A tyrosine at the end of a helix is the most distinctive residue of this site on an Actinomycetes HIT family protein. Around it lie loops rich in alanine and glycine, and strands bearing hydrophobic side chains. The binder is a nanobody, and both chains are numbered sequentially. All structures and outcomes here are computed predictions, not measurements.

Target sequence: MTQPCPFCEIVAGRAPATIVREWPEALAIVPLRPVVAGHVLVIPREHVTDFVADPVVSAHTMYCAAELAGDYLAGAMNLITSRGRAATQSVFHLHLHLVPRAEDDGLALPWYSGRRNKHERTAH

Starting nanobody: QVQLVESGGGLVQPGGSLRLSCAASGFSSNEYLRYNMGWFRQAPGQGLEAVAAISASGRLTYYADSVKGRFTISRDNSKNTLYLQMNSLRAEDTAVYYCAAGLYALLTSGEDADYWGQGTLVTVSS

In the starting model, CDR1 residues L33, R34 and N36 rest against target A74, P100 and Y72, respectively. CDR2 meets the end of the target helix at G70 to Y72, while CDR3 places L103 against target A37 and Y104 among target valines. This nanobody is the first working design, and each variant is built on and compared with the working design of the moment. Substitutions always refer to the binder.

## Variant 1: L60D

Binding of the L60D variant is predicted to be weaker than that of the working design. L60 in CDR2 lies against target D71 and Y72, whereas the variant has no reliable bound pose. Aspartate probably gives up nonpolar contact while bringing a like charge near D71.

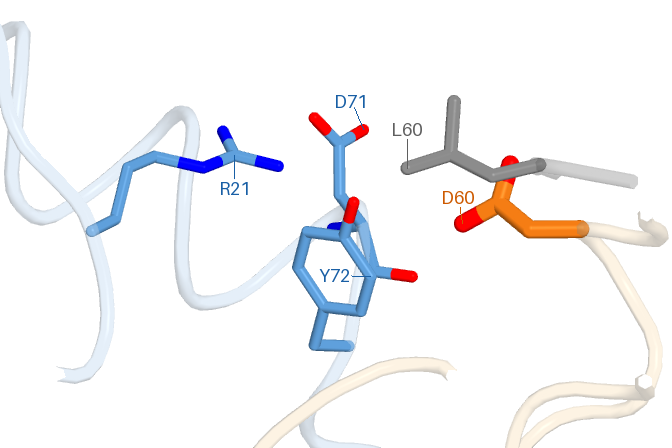
L60D near target R21, D71 and Y72, with the old side chain in gray, the new one in orange and target residues in blue. Here and below, any dashes link polar atoms that lie close in one sampled model; the text goes by what most predictions agree on, which may be fewer bonds.

## Variant 2: N36W+S57H+L106Y

The N36W+S57H+L106Y variant is expected to bind less avidly. In the working design, N36 contacts target Y72, L106 grazes it, and S57 hydrogen-bonds to the backbone of target G70 and D71. The larger replacements may crowd the helix end, but their positions are uncertain and their effects cannot be separated.

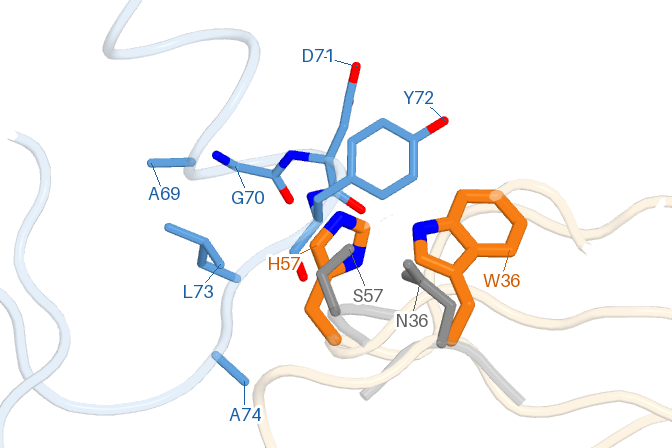
S57H and N36W, laid onto the earlier pose, beside target A69 to A74.

## Variant 3: R34N+Y104N+L106R

The modelled interface after R34N+Y104N+L106R is plausibly less stable. R34 and Y104 hydrogen-bond to the target backbone at A37 and G38, respectively, and Y104 also meets target V20, V30 and V40. No dependable pose emerges for the variant. The asparagines may be too short for these contacts, although the new charge at 106 could also contribute.

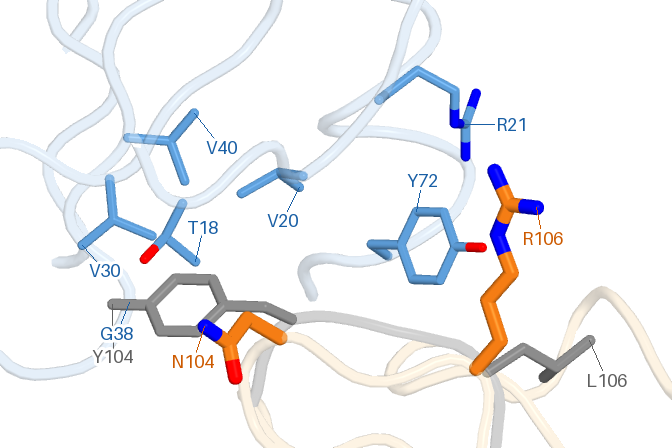
Y104N and L106R, laid onto the earlier pose, with target V20, V30, G38, V40 and Y72.

## Variant 4: N30D+N36D

The N30D+N36D variant is predicted to bind the target worse. N30 only brushes target A102, while N36 sits against target Y72. Both substitutions preserve size, which suggests that added charge or lost hydrogen-bond donors are responsible, though the new contacts are unresolved.

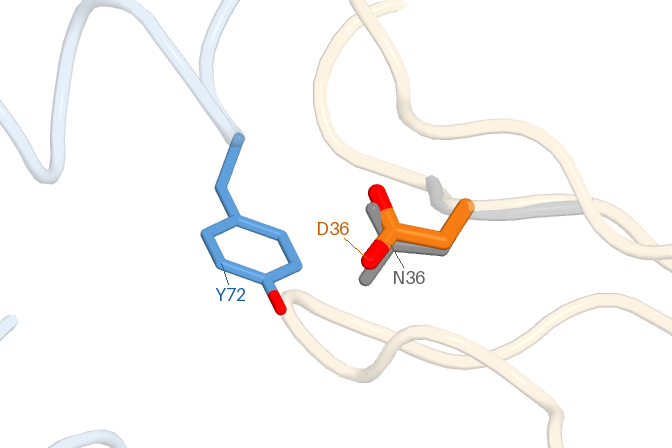
N36D, laid onto the earlier pose, beside target Y72.

## Variant 5: S57Y

For S57Y, computed binding is weaker than that of the working design. The serine hydroxyl reaches the backbone of target G70 and D71. Tyrosine cannot be placed with confidence, and its ring probably carries the hydroxyl too far out to preserve those bonds.

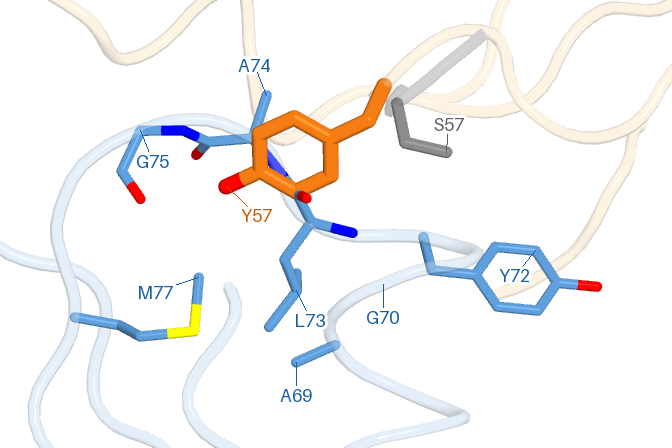
S57Y, laid onto the earlier pose, with target G70, Y72, L73 and A74.

## Variant 6: R59Y

The R59Y variant is expected to bind less avidly than the working design. R59 in CDR2 makes only marginal contact with target G70, and the variant's pose is uncertain. The contacts do not explain this loss.

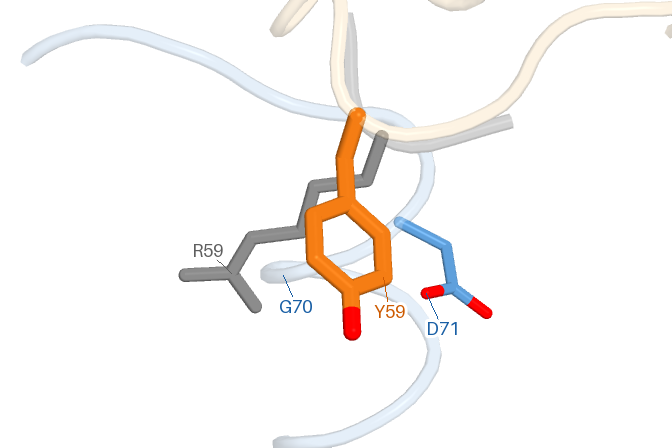
R59Y, laid onto the earlier pose, beside target G70 and D71.

## Variant 7: A56K

After A56K, the interface is predicted to be less stable. The alanine, in CDR2, lies just within reach of target Y72, L73 and A74. Lysine has no well-defined placement, and there may be too little room for a long, charged side chain.

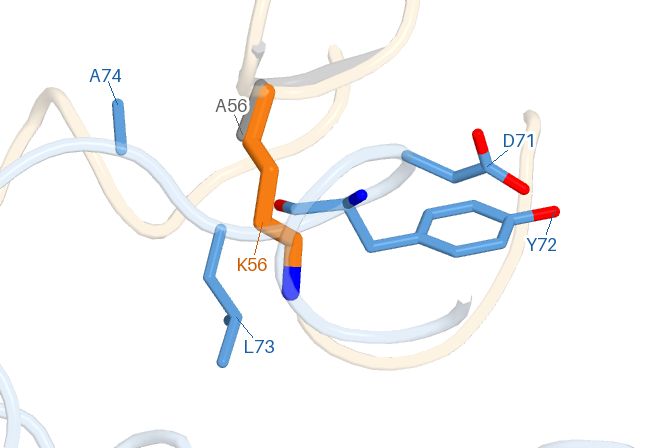
A56K, laid onto the earlier pose, beside target D71 to A74.

## Variant 8: N36M

The N36M variant is modelled as binding worse. The asparagine's contact with target Y72 has no reliable counterpart in the variant. This isolated substitution suggests that a compact, neutral amide suits the position, in keeping with the combinations containing N36W and N36D.

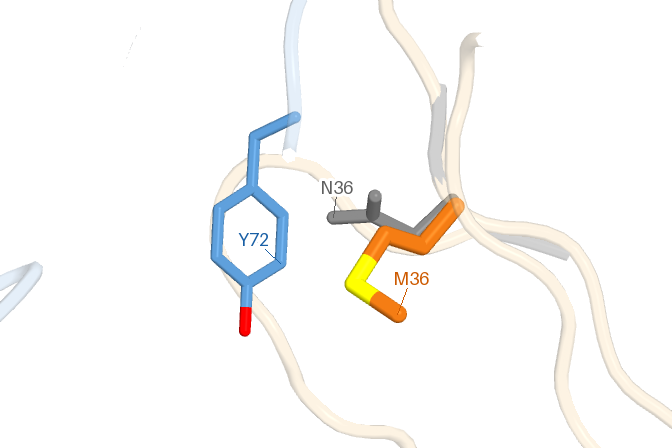
N36M, laid onto the earlier pose, beside target Y72.

## Variant 9: R34W+G110P

Predicted binding of R34W+G110P is stronger, and this variant becomes the working design. R34 contacts target P100 and hydrogen-bonds to the A37 backbone. W34 gives up that bond but spreads across target A37, P100, R101 and A102. Elsewhere, L33 gains a backbone hydrogen bond with target A74 and contact with G75, and L103 reaches target G38.

The broad indole plausibly suits this patch of proline, alanine and loop backbone. Position 110 has no persistent target contact before or after, but proline could stiffen CDR3, so the gain belongs to the pair.

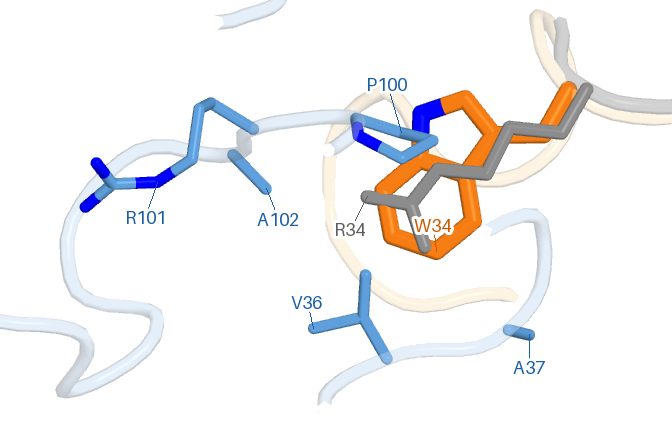
R34W with target V36, A37, P100, R101 and A102.

## Variant 10: L33A+L103V+Y104L

The L33A+L103V+Y104L variant is expected to bind far less avidly. In the working design, L33 covers target A74 and G75, L103 covers A37 and G38, and Y104 joins its valine contacts to hydrogen bonds with the target backbone at G38 and H39. Shrinking all three probably strips away nonpolar contact along with the tyrosine hydroxyl, and no clear pose remains.

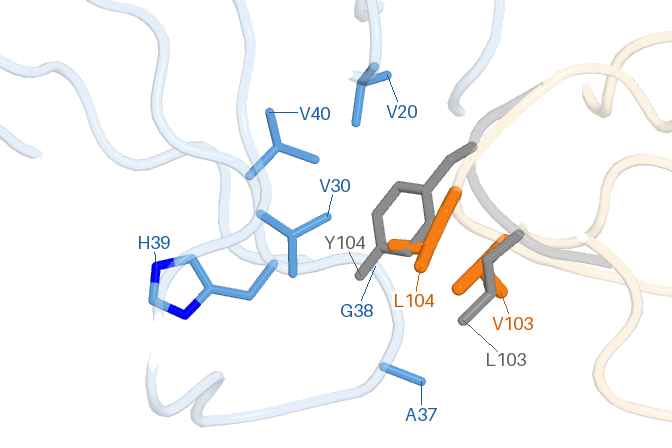
Y104L and L103V with target V20, V30 and A37 to V40.

## Variant 11: L60N

The modelled interface after L60N is plausibly less stable. Leucine rests on target D71 and Y72, while asparagine's contacts are unresolved. Because this neutral residue also fares poorly, charge alone is unlikely to explain L60D. Both short, polar side chains may offer too little hydrocarbon surface.

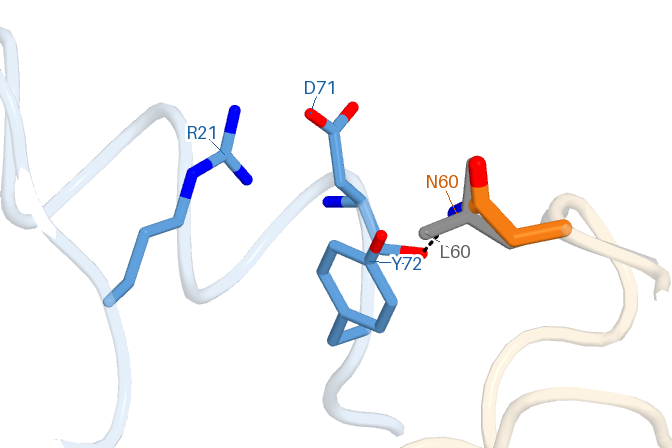
L60N near target R21, D71 and Y72.

## Variant 12: Y104W

The Y104W variant is predicted to bind better and is carried forward. Tryptophan keeps the contacts with target V20, G38 and V40 and the hydrogen bond to G38. It loses V30 and the bond to H39, but reaches target L68, A69, Y72, L73, M77 and L98.

The larger ring appears to fill a hydrophobic pocket between helix and strands while still supplying a hydrogen-bond donor. That seems to outweigh losses in CDR2, where S55 releases target D71 and Y72, and S57 loses its bond to G70.

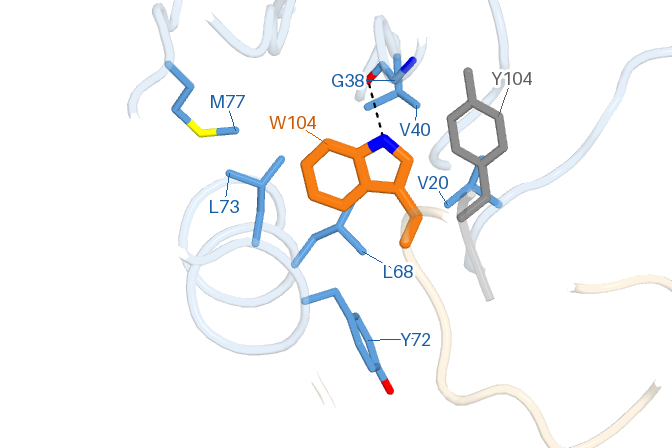
Y104W among target V20, G38, V40, L68, Y72, L73 and M77.

## Variant 13: S28Y+S57D+R59Y

Computed binding of S28Y+S57D+R59Y is far weaker than that of the working design. S28 and S57 only skim the target, but R59 now hydrogen-bonds to the backbone of target G70. The variant's pose is uncertain. R59Y is already unfavorable alone, and an aspartate near target D71 may add repulsion.

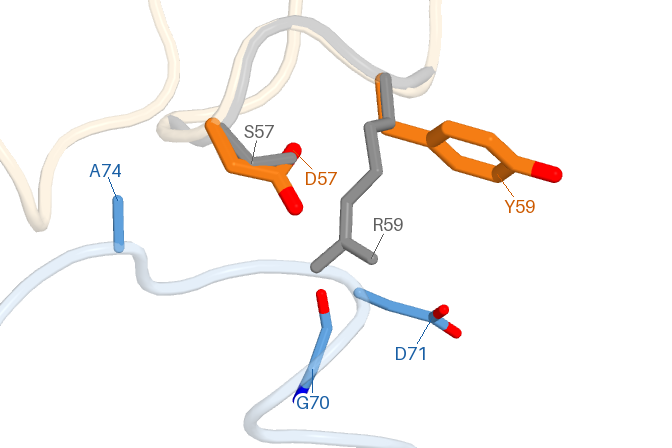
S57D and R59Y, laid onto the earlier pose, with target G70, D71 and A74.

## Variant 14: R59Q+W104K+L106T

The R59Q+W104K+L106T variant is expected to bind far less avidly. It alters the arginine bonded to target G70, the pocket tryptophan and a leucine at the edge of target Y72, leaving no trustworthy pose. Exchanging an indole for a charge in hydrophobic surroundings is the likeliest cost, although that substitution is not isolated.

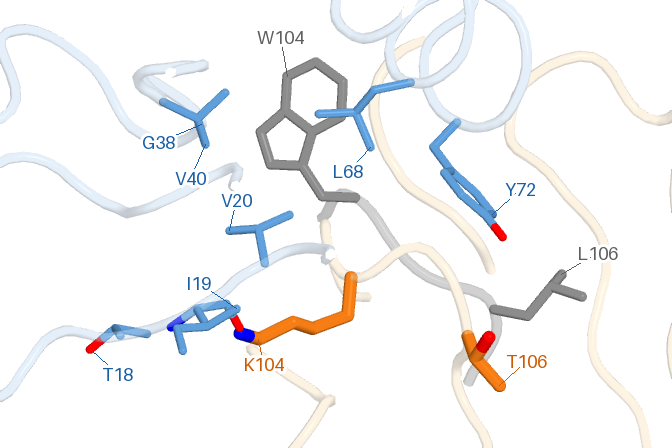
W104K and L106T, laid onto the earlier pose, with target V20, G38, V40, L68 and Y72.

## Variant 15: N30G

After N30G, the modelled interface is plausibly more stable, and the substitution joins the working design. N30 grazes target E103, and glycine makes no lasting contact. The gains are nearby: S29 now lies against E103 with a backbone-to-backbone hydrogen bond, and W34 bonds to the backbone of target R101. Glycine's conformational freedom may let CDR1 settle against this loop.

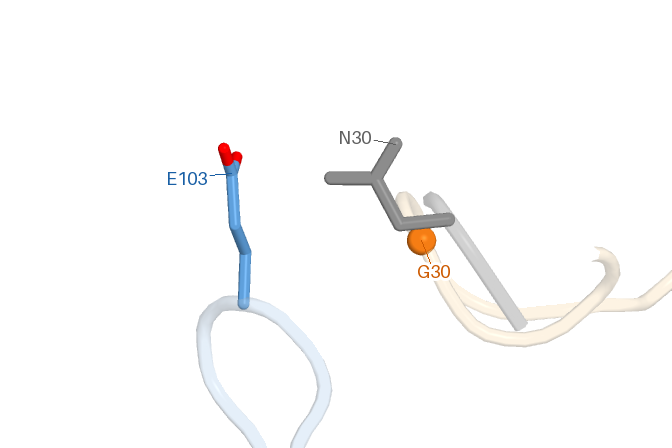
N30G beside target E103.

## Variant 16: E31P+A105V+L106F

The E31P+A105V+L106F variant is predicted to bind far worse. E31 lightly touches target A102, as A105 and L106 do target Y72, and the new contacts are unresolved. Such slight contacts do not explain so large a loss. Proline might distort CDR1, or the bulkier CDR3 residues might crowd Y72.

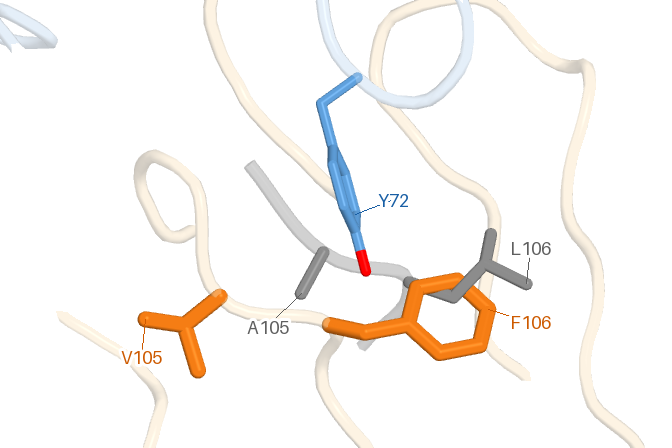
L106F and A105V beside target Y72.

## Variant 17: E31I+A56G+S57D

For E31I+A56G+S57D, predicted binding is far weaker. A56 now rests against target L73, while E31 and S57 sit at the fringes of target A102 and A74. The variant cannot be positioned reliably. Losing the alanine methyl and adding a negative charge near the helix end could both matter, and a role for E31I is not excluded.

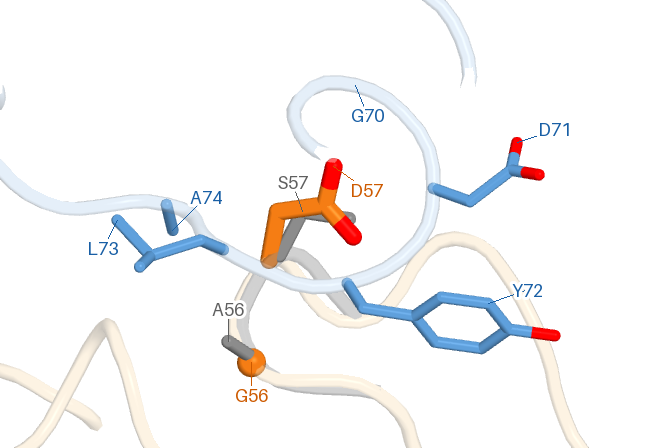
A56G and S57D, laid onto the earlier pose, beside target G70 to A74.

## Variant 18: S29K+R59N+L60K

The S29K+R59N+L60K variant is expected to bind more avidly, and all three substitutions are kept. K29 preserves the backbone hydrogen bond and contact with target E103, whereas N59 loses the bond to target G70. K60 retains leucine's contacts with target D71 and Y72 and adds a salt bridge to D71.

Lysine's methylene chain plausibly supplies the surface that aspartate and asparagine lack at position 60, with a complementary charge at its tip. Its share of the gain is not separately tested.

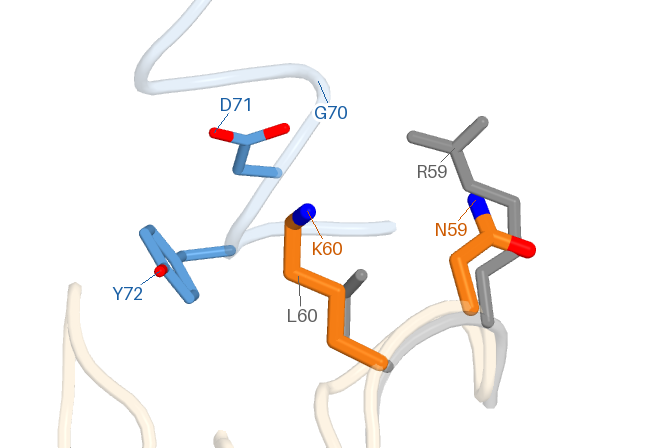
L60K and R59N with target G70, D71 and Y72.

## The resulting design and what the target favors

The best design overall carries S29K+N30G+R34W+R59N+L60K+Y104W+G110P. It is predicted to bind far better than the starting nanobody, with moderate confidence in the modelled interface.

Final sequence: QVQLVESGGGLVQPGGSLRLSCAASGFSKGEYLWYNMGWFRQAPGQGLEAVAAISASGNKTYYADSVKGRFTISRDNSKNTLYLQMNSLRAEDTAVYYCAAGLWALLTSPEDADYWGQGTLVTVSS

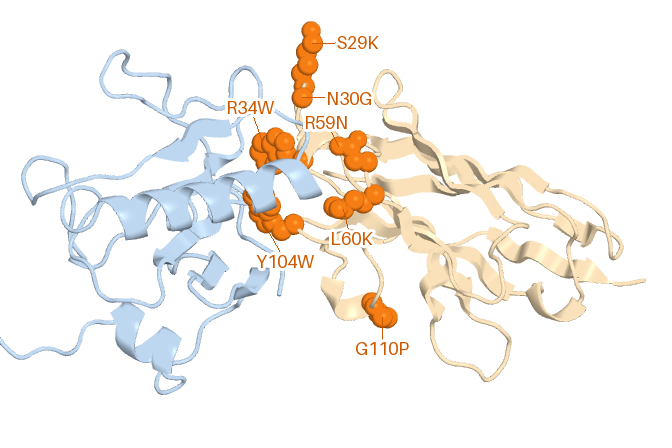
The whole final complex, with the target in pale blue, the binder in pale orange and side chains that differ from the start as orange spheres.

The predictions favor large aromatic anchors on the binder. W104 occupies the pocket lined by target V20, V40, L68, L73 and L98 while bonding to the G38 backbone. W34, favored together with P110, covers target V36, A37 and P100 to A102. Leucines at 33 and 103 cover the target's small loop residues, and the binder backbone at 29 and 33 pairs with that of target E103, A74 and G75. Glycine at 30 appears to assist the pairing with E103.

At the helix end, the predictions favor a compact amide at binder position 36, hydrogen-bonded to the backbone of target Y72, and a small residue at 56. Position 60 calls for an aliphatic stretch, perhaps best tipped with a positive charge facing target D71. They disfavor short polar residues at 60, bulk at 56 or 57, and tyrosine at 59, along with combinations that put an acid at 57 or a smaller or charged residue at 104.